# Fitting a nanobody to the strands of ApaG

The only tryptophan in this bacterial protein, ApaG, lay on a strand within the binding site, with greasy side chains, an arginine and a glutamate for company. The binder was a 122-residue nanobody.

Target sequence: MSAENKILIEVFPRYIADQSMPSAHKYAFAYTIKITNAGATAAKLISRHWLITDANGKVEDVRGEGVIGKTPYLKPGEEFTYTSGALIETAVGVMQGEYTMLSDSGENFDVPIPRFTLSIPRTLH

Starting nanobody: EVQLVESGGGLVQPGRSLTLSCAASGFEVRFSVMGWYRQAPGKQRELVALIFFIETYSADSVKGRFTISRDNAKNSIYLQMNSLRPEDTALYYCAKRKTSIPAAPDPKSAYWGQGTQVTVSS

Computed backbone of the complex, before any changes:
């Protein structure tokens, strides 16, 4: 990313045991994403693209406008944090994707979301 | 075998409240991305509210006035509509998303109910 168009992405996944039913192959996860405009130009989040891969190799490709029904506009130094969820059929999976941003300069640019793992907590014995 | 049956629509005066209900069968609402959508005459269908787990979203046009909720025991979702305005007049649909995450509406990615009409007029 150029110095004018620099977006930092931080992802914090967690397992939601009380919304899961492993006996039915339903594993629920939340992920909190912090989006920071570290560049010199304001930008608006237009859309997202997710690839979700479970431990059986099943891939889900999801596209949508905005995030959680919003298209945040971030001035330099501003941040936006949101939480969303995923339901997969295995105890482990991977998410990756990108956001499409529109700069105030009129340029569209893509911001990769760092690949992250969805996993149940390891039980120590 | 997914079925969604909306109810609770009607004619109300501005400033009043309504509660819409959606009874679901063929799946469990607790494990689903569920939502309310509306379509006014001459307009495209728009997302009103989503619920997934304990998290909810409401569209900006209804934020603070409409609340989506879920009753897992009744396998139902609800839309509490307060402070109704004439511009809320629409056919309201219950929807179940086919995807494993909340996403923007795509008619092909959801199962839909038949809709319930809400009319707000003085």

Every structure and verdict here came from computation, and none from measurement. Numbering runs sequentially along each chain, not by an antibody scheme. All swaps were in the nanobody, and each variant was built on and compared with the incumbent, the best design so far.

## 1. Positions 55, 100 and 103

The predicted consequence of Glu55 to Asp, Ser100 to Arg and Ala103 to Thr was weakened binding. Ser100, in the CDR3 loop, had hydrogen-bonded to target Glu60 and paired backbones with target Leu87, while the other two residues only grazed ApaG. Arginine might seem a natural partner for glutamate, but the variant could not be placed reliably, so no such pairing was established. The starting design stayed.

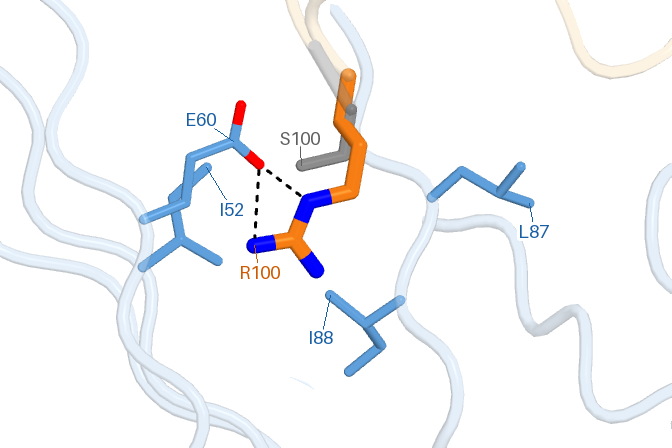
Ser100 to Arg near target Ile52, Glu60 and Leu87, with the old side chain gray, the new one orange and target residues blue. Each close-up shows one of several predicted models, with close polar atoms joined by dashes; the text goes by what most predictions agree on, which may be fewer bonds.

## 2. Positions 52, 53, 57 and 101

With Phe52 to Met, Phe53 to Val, Tyr57 to Ser and Ile101 to Tyr, predicted affinity fell. The CDR2 rings had all rested against ApaG, and Ile101 had nestled among target Trp50, Ile52, Val62 and Ala86. Removing rings or crowding that hydrophobic patch could have hurt, but no dependable pose emerged to separate these ideas. Nothing was kept.

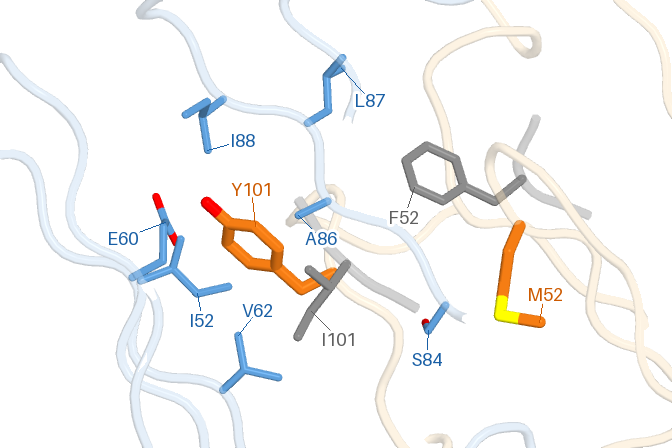
Ile101 to Tyr and Phe52 to Met, with target Ile52, Val62, Ser84 and Ala86.

## 3. Positions 54, 99, 100 and 101

Ile54 to Asp, Thr99 to Ser, Ser100 to His and Ile101 to Val amounted to a predicted upgrade in binding. Where Ile54 had lacked a steady partner, Asp54 formed a salt bridge with target Arg14 and touched target Ile16, despite the like charge of target Asp18 nearby.

Ser99 now hydrogen-bonded to target Glu60, a partner that position 100 gave up as His100 settled against target Leu87. The shorter Val101 lost target Trp50 but kept the rest of that patch. The new contacts plausibly outweighed the losses, though no single swap could be credited. All four were carried forward.

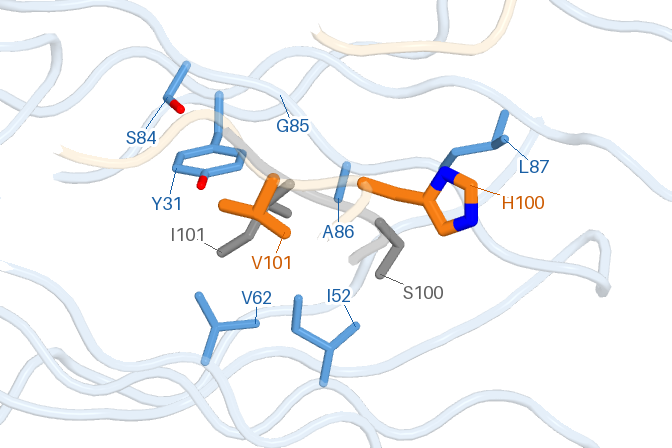
Ile101 to Val and Ser100 to His, with target Ile52, Val62, Ala86 and Leu87.

## 4. Positions 58, 103 and 104

Placed in the incumbent, Ser58 to Tyr, Ala103 to Gln and Ala104 to Pro shifted predicted binding sharply for the worse. Ser58 and Ala103 had only brushed ApaG, while Ala104 lay against target Glu65. Proline restricts the backbone and may have distorted CDR3, but without a trustworthy pose that remained a guess. The variant was dropped.

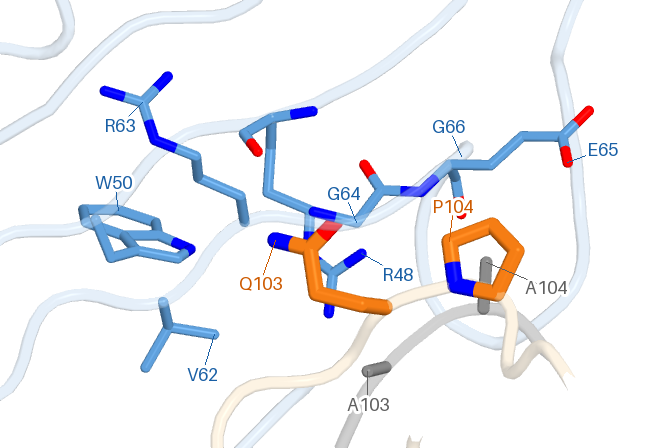
Ala104 to Pro and Ala103 to Gln, laid onto the earlier design's pose near target Arg48, Val62 and Glu65.

## 5. Positions 57, 97 and 106

According to the model, Tyr57 to Asn, Arg97 to Asn and Asp106 to Thr likely enhanced binding. Tyr57 had touched target Ile68 and Thr83, hydrogen-bonding to the latter's backbone, whereas Asn57 kept only Ile68. Positions 97 and 106 had no lasting contact before or after. The contacts did not explain the gain, but this variant became the incumbent.

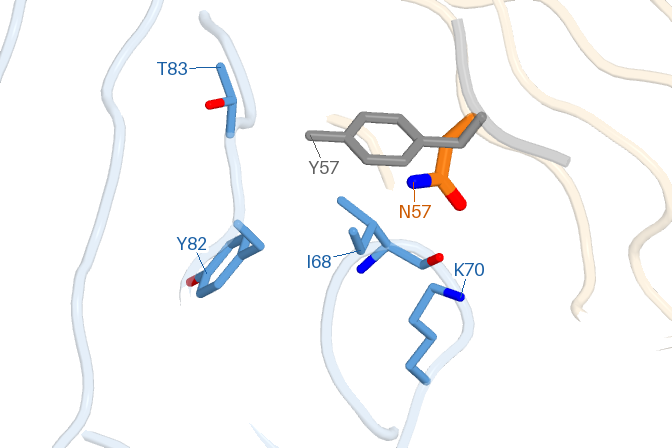
Tyr57 to Asn, with target Ile68, Lys70, Tyr82 and Thr83.

## 6. Positions 50, 52, 54 and 55

Leu50 to Phe, Phe52 to Tyr, Asp54 to Glu and Glu55 to Arg resulted in greatly weakened predicted binding. Leu50 had leaned on target Ile68, and Phe52 on target Ser84 and Gly85. Both Asp54 and Glu55 had formed salt bridges with target Arg14, so an arginine at 55 may have introduced repulsion. No reliable complex was available to check this, and the incumbent stood.

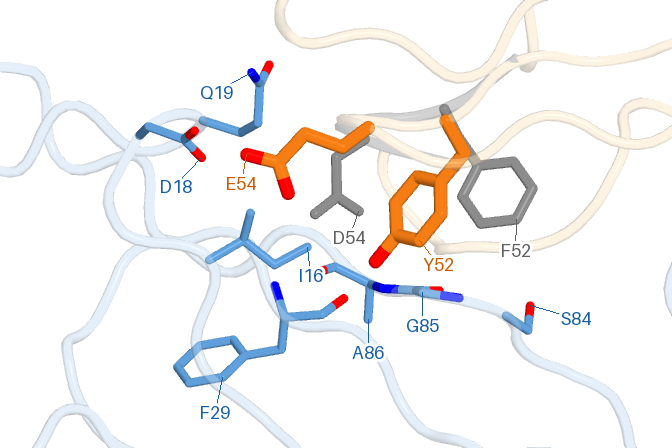
Phe52 to Tyr and Asp54 to Glu, overlaid on the earlier design's pose near target Ile16, Asp18, Ser84 and Gly85.

## 7. Positions 31, 54, 58 and 100

With Phe31 to Gln, Asp54 to Ile, Ser58 to Glu and His100 to Phe, computed affinity dropped steeply. Phe31, in CDR1, had covered target Ser20, Met21, Lys26 and Leu87. Glutamine offers much less nonpolar surface, and isoleucine at 54 could not preserve the salt bridge to target Arg14. Either loss may have mattered, but the variant's placement was uncertain. It was set aside.

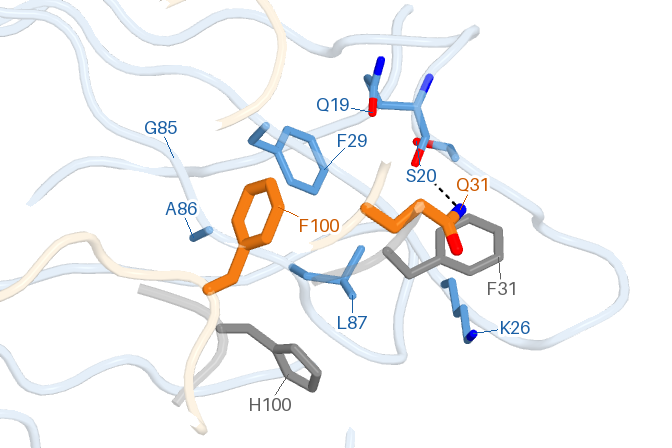
Phe31 to Gln and His100 to Phe, with target Ser20, Lys26 and Leu87.

## 8. Positions 52, 53, 101 and 103

Introducing Phe52 to Tyr, Phe53 to Ile, Val101 to Ser and Ala103 to Trp moved predicted binding far in the unfavorable direction. Phe53 had bridged the target's Ile16, Gln19 and Ala28 and its strand from Gly85 to Leu87. Isoleucine probably covered that span poorly, and serine would bring a hydroxyl to the greasy surroundings of Val101. No convincing pose tested either idea, and the incumbent remained.

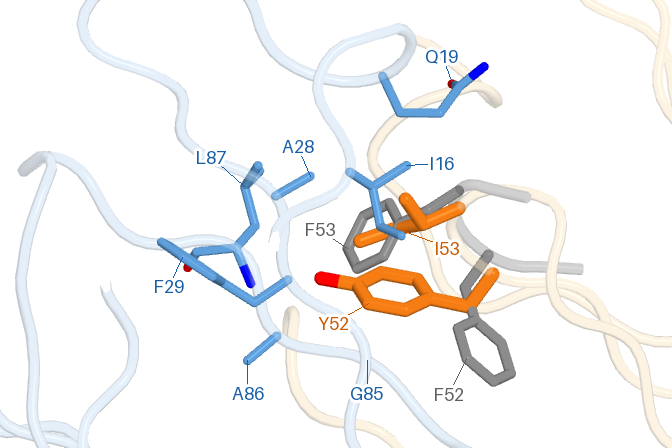
Phe53 to Ile and Phe52 to Tyr, with target Ile16, Gln19, Ala28 and Gly85.

## 9. Positions 52, 55, 102 and 103

Phe52 to Ala, Glu55 to Leu, Pro102 to Met and Ala103 to Gln were a large upgrade to modelled binding. Ala52 made no steady contact, but Leu55 fitted against target Ala30, Thr83 and Ser84. Met102 made backbone hydrogen bonds with target Ser84 and Gly85. Proline lacks a backbone NH, so replacing it may have helped CDR3 pair with that strand.

Pro102's hydrogen bond to target Arg48 disappeared, but Gln103 supplied its own and also lay against target Val62. Elsewhere, Asn57 gained a hydrogen bond to the backbone of target Ile68. Positions 54 and 55 both lost their salt bridges to target Arg14, suggesting that these were dispensable here.

All four swaps were kept. Gln103 had also appeared in variant 4, a reminder that a group's verdict need not apply to each member.

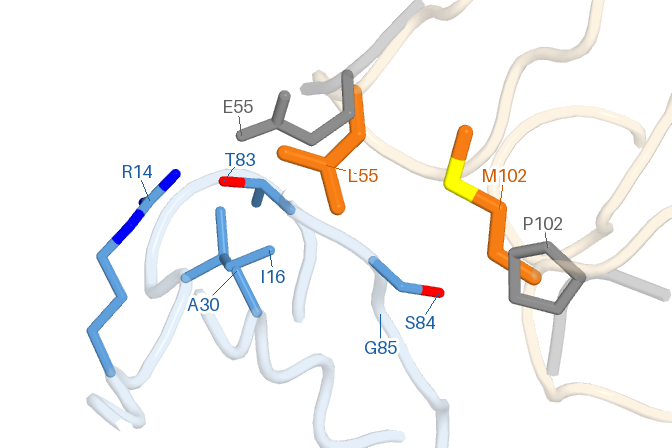
Glu55 to Leu and Pro102 to Met, with target Arg14, Ala30, Thr83, Ser84 and Gly85.

## 10. Positions 28, 99 and 100

By the model's account, Glu28 to Asp, Ser99 to Asn and His100 to Asn likely made little difference to binding. Position 28 still had no steady partner, and Asn99 traded the hydrogen bond with target Glu60 for contact with target Val62. Asn100 held target Leu87 as histidine had, partly through the backbone, which may explain the tolerance. The incumbent was retained.

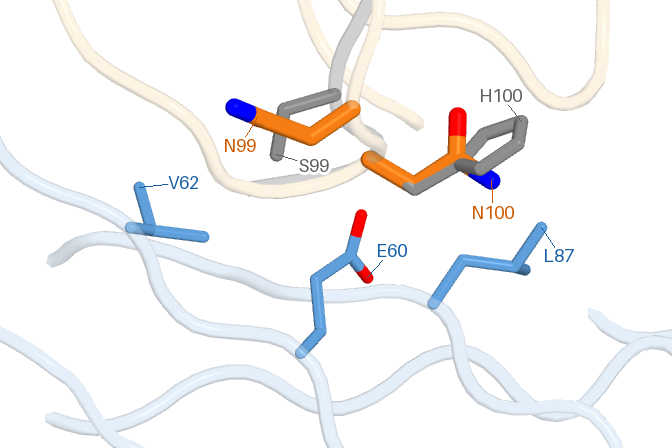
His100 to Asn and Ser99 to Asn, with target Glu60, Val62 and Leu87.

## 11. Positions 28, 54, 101 and 102

The computed consequence of Glu28 to Trp, Asp54 to Asn, Val101 to Asp and Met102 to Gln was much weaker binding. Trp28 found no stable partner, Asn54 still touched target Gln19, and Gln102 preserved the backbone bonds. Asp101 even gained a salt bridge with target Arg48.

However, nanobody Asn57, Ser58 and Ser99 lost hydrogen bonds to target Ile68, Lys70 and Glu60, respectively. Stripping water from a carboxylate beside target Val62 may also have cost more than the bridge repaid. The swaps were discarded.

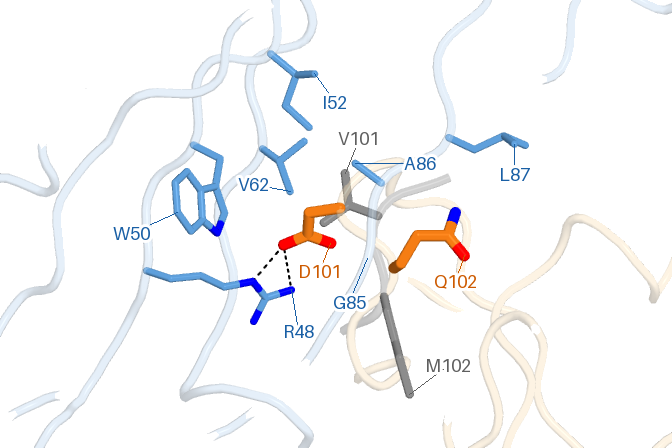
Val101 to Asp and Met102 to Gln, with target Arg48, Trp50, Val62 and Gly85.

## 12. Positions 99, 100 and 102

With Ser99 to His, His100 to Met and Met102 to Leu, expected affinity fell a long way. His99 touched target Val62 and gave up the hydrogen bond to target Glu60, but Asn99 had done likewise without evident harm. Met100 and Leu102 kept their backbone pairing with target Leu87 and Gly85. These modest changes did not account for so large a drop. The incumbent stayed.

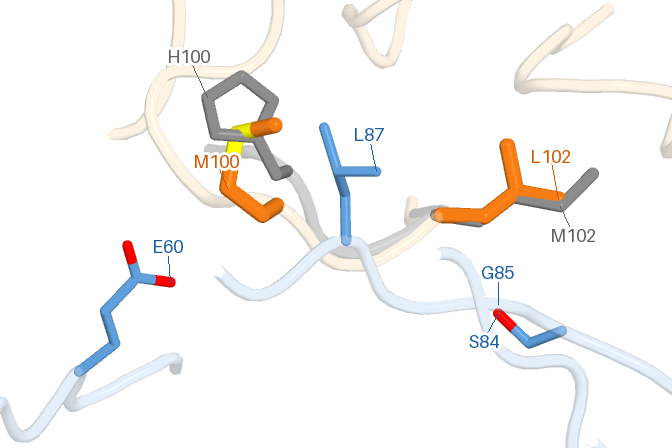
His100 to Met and Met102 to Leu, with target Glu60, Ser84, Gly85 and Leu87.

## 13. Positions 31, 50, 54 and 100

Applied to the incumbent, Phe31 to Arg, Leu50 to Val, Asp54 to Leu and His100 to Ala shifted predicted binding very unfavorably. Phe31 had rested on target Met21, Lys26 and Leu87, where arginine would put a positive charge near the lysine. The smaller residues at 50 and 100 may also have loosened packing against target Ile68 and Leu87. The pose was too uncertain to assign blame, and nothing was carried forward.

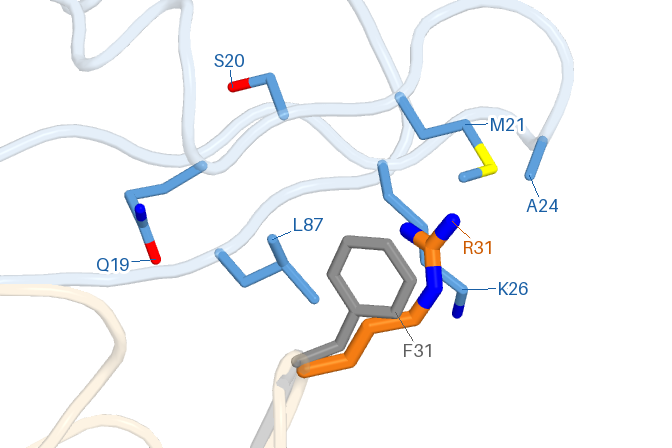
Phe31 to Arg, superimposed on the earlier design's pose near target Met21, Lys26 and Leu87.

## 14. Positions 53, 57, 99 and 103

Phe53 to Asp, Asn57 to Ile, Ser99 to Arg and Gln103 to Trp added up to a severe predicted downgrade in binding. Aspartate put a small, charged group in place of a broadly packed ring. The other swaps replaced residues that had hydrogen-bonded to target Ile68, Glu60 and Arg48. Any of these could have hurt, and no credible arrangement was found for the complex. The incumbent held.

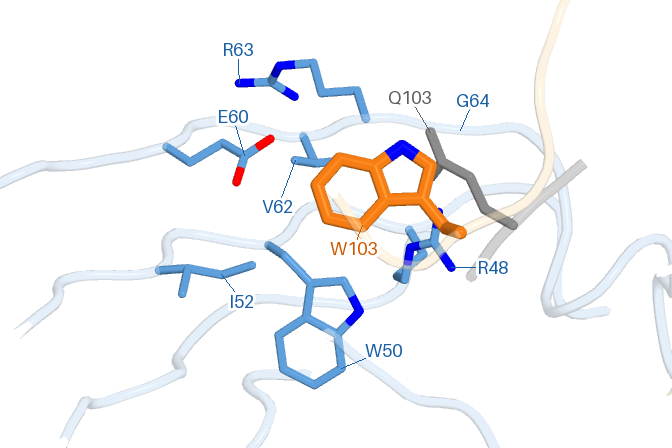
Gln103 to Trp, laid onto the earlier design's pose near target Arg48, Trp50 and Val62.

## 15. Positions 53, 55 and 99

The model suggested that Phe53 to Tyr, Leu55 to Ile and Ser99 to Lys likely left binding about where it was. Tyr53 kept the ring's partners except target Ile16, and Ile55 matched leucine's contacts. Lys99 hydrogen-bonded to the backbone of target Asp61 instead of to target Glu60, and nanobody Asp54 regained its salt bridge with target Arg14. Similar chemistry at 53 and 55 probably preserved the fit, and the incumbent was not replaced.

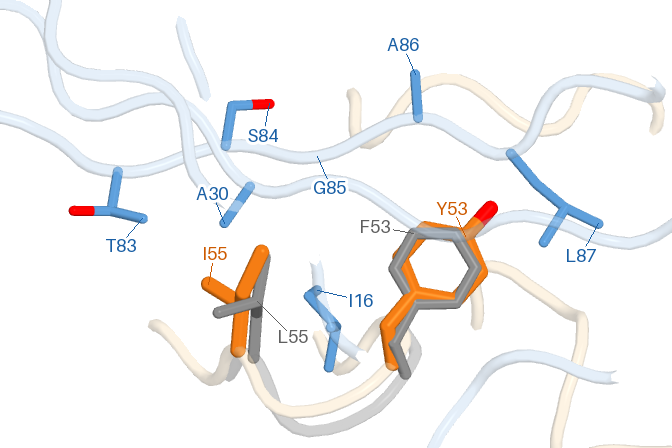
Phe53 to Tyr and Leu55 to Ile, with target Ile16, Ala30, Thr83 and Leu87.

## What ApaG asked of a binder

The best design was variant 9, which also carried the swaps from variants 3 and 5. It was predicted to bind far better than the starting nanobody, with a confidently modelled interface.

Final nanobody: EVQLVESGGGLVQPGRSLTLSCAASGFEVRFSVMGWYRQAPGKQRELVALIAFDLTNSADSVKGRFTISRDNAKNSIYLQMNSLRPEDTALYYCAKNKSHVMQAPTPKSAYWGQGTQVTVSS

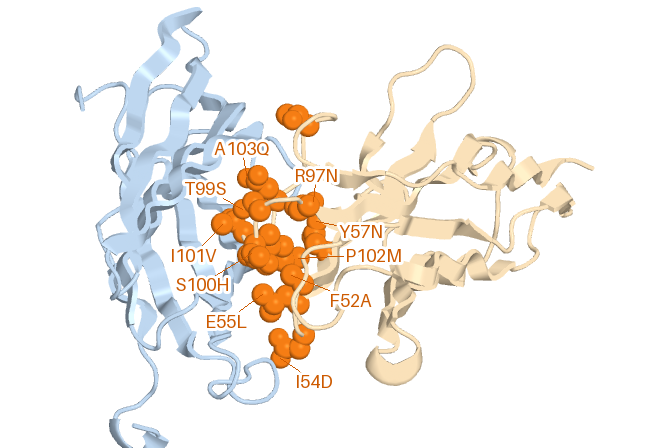
The final complex, with ApaG pale blue, the nanobody pale orange and side chains that differ from the start as orange spheres.

Because swaps came in groups, preferences at single positions remained inferences. The predictions favored aromatic rings at nanobody positions 31 and 53, both reaching target Leu87. They also favored aliphatic side chains: Leu50 against target Ile68, leucine or isoleucine at 55 against target Ala30, Thr83 and Ser84, and Val101 against target Val62. In that setting, alanine sufficed at 52.

For hydrogen bonding, the favored design used its backbone at 100 and 102 to grip the target strand from Ser84 to Leu87, with histidine or asparagine at 100 and methionine at 102. Nanobody Asn57 and Gln103 supplied amides near target Ile68 and Arg48, while position 99 accepted serine, asparagine or lysine. The framework contributed too, its Asp60 pairing with target Lys70 and its Arg70 with target Gln19.

The predictions disfavored variants that removed the ring at 31 or 53, put serine, aspartate or tyrosine at 101, or placed tryptophan at 103. A new salt bridge was no guarantee of improvement, and seemed to count for less than snug packing and backbone pairing.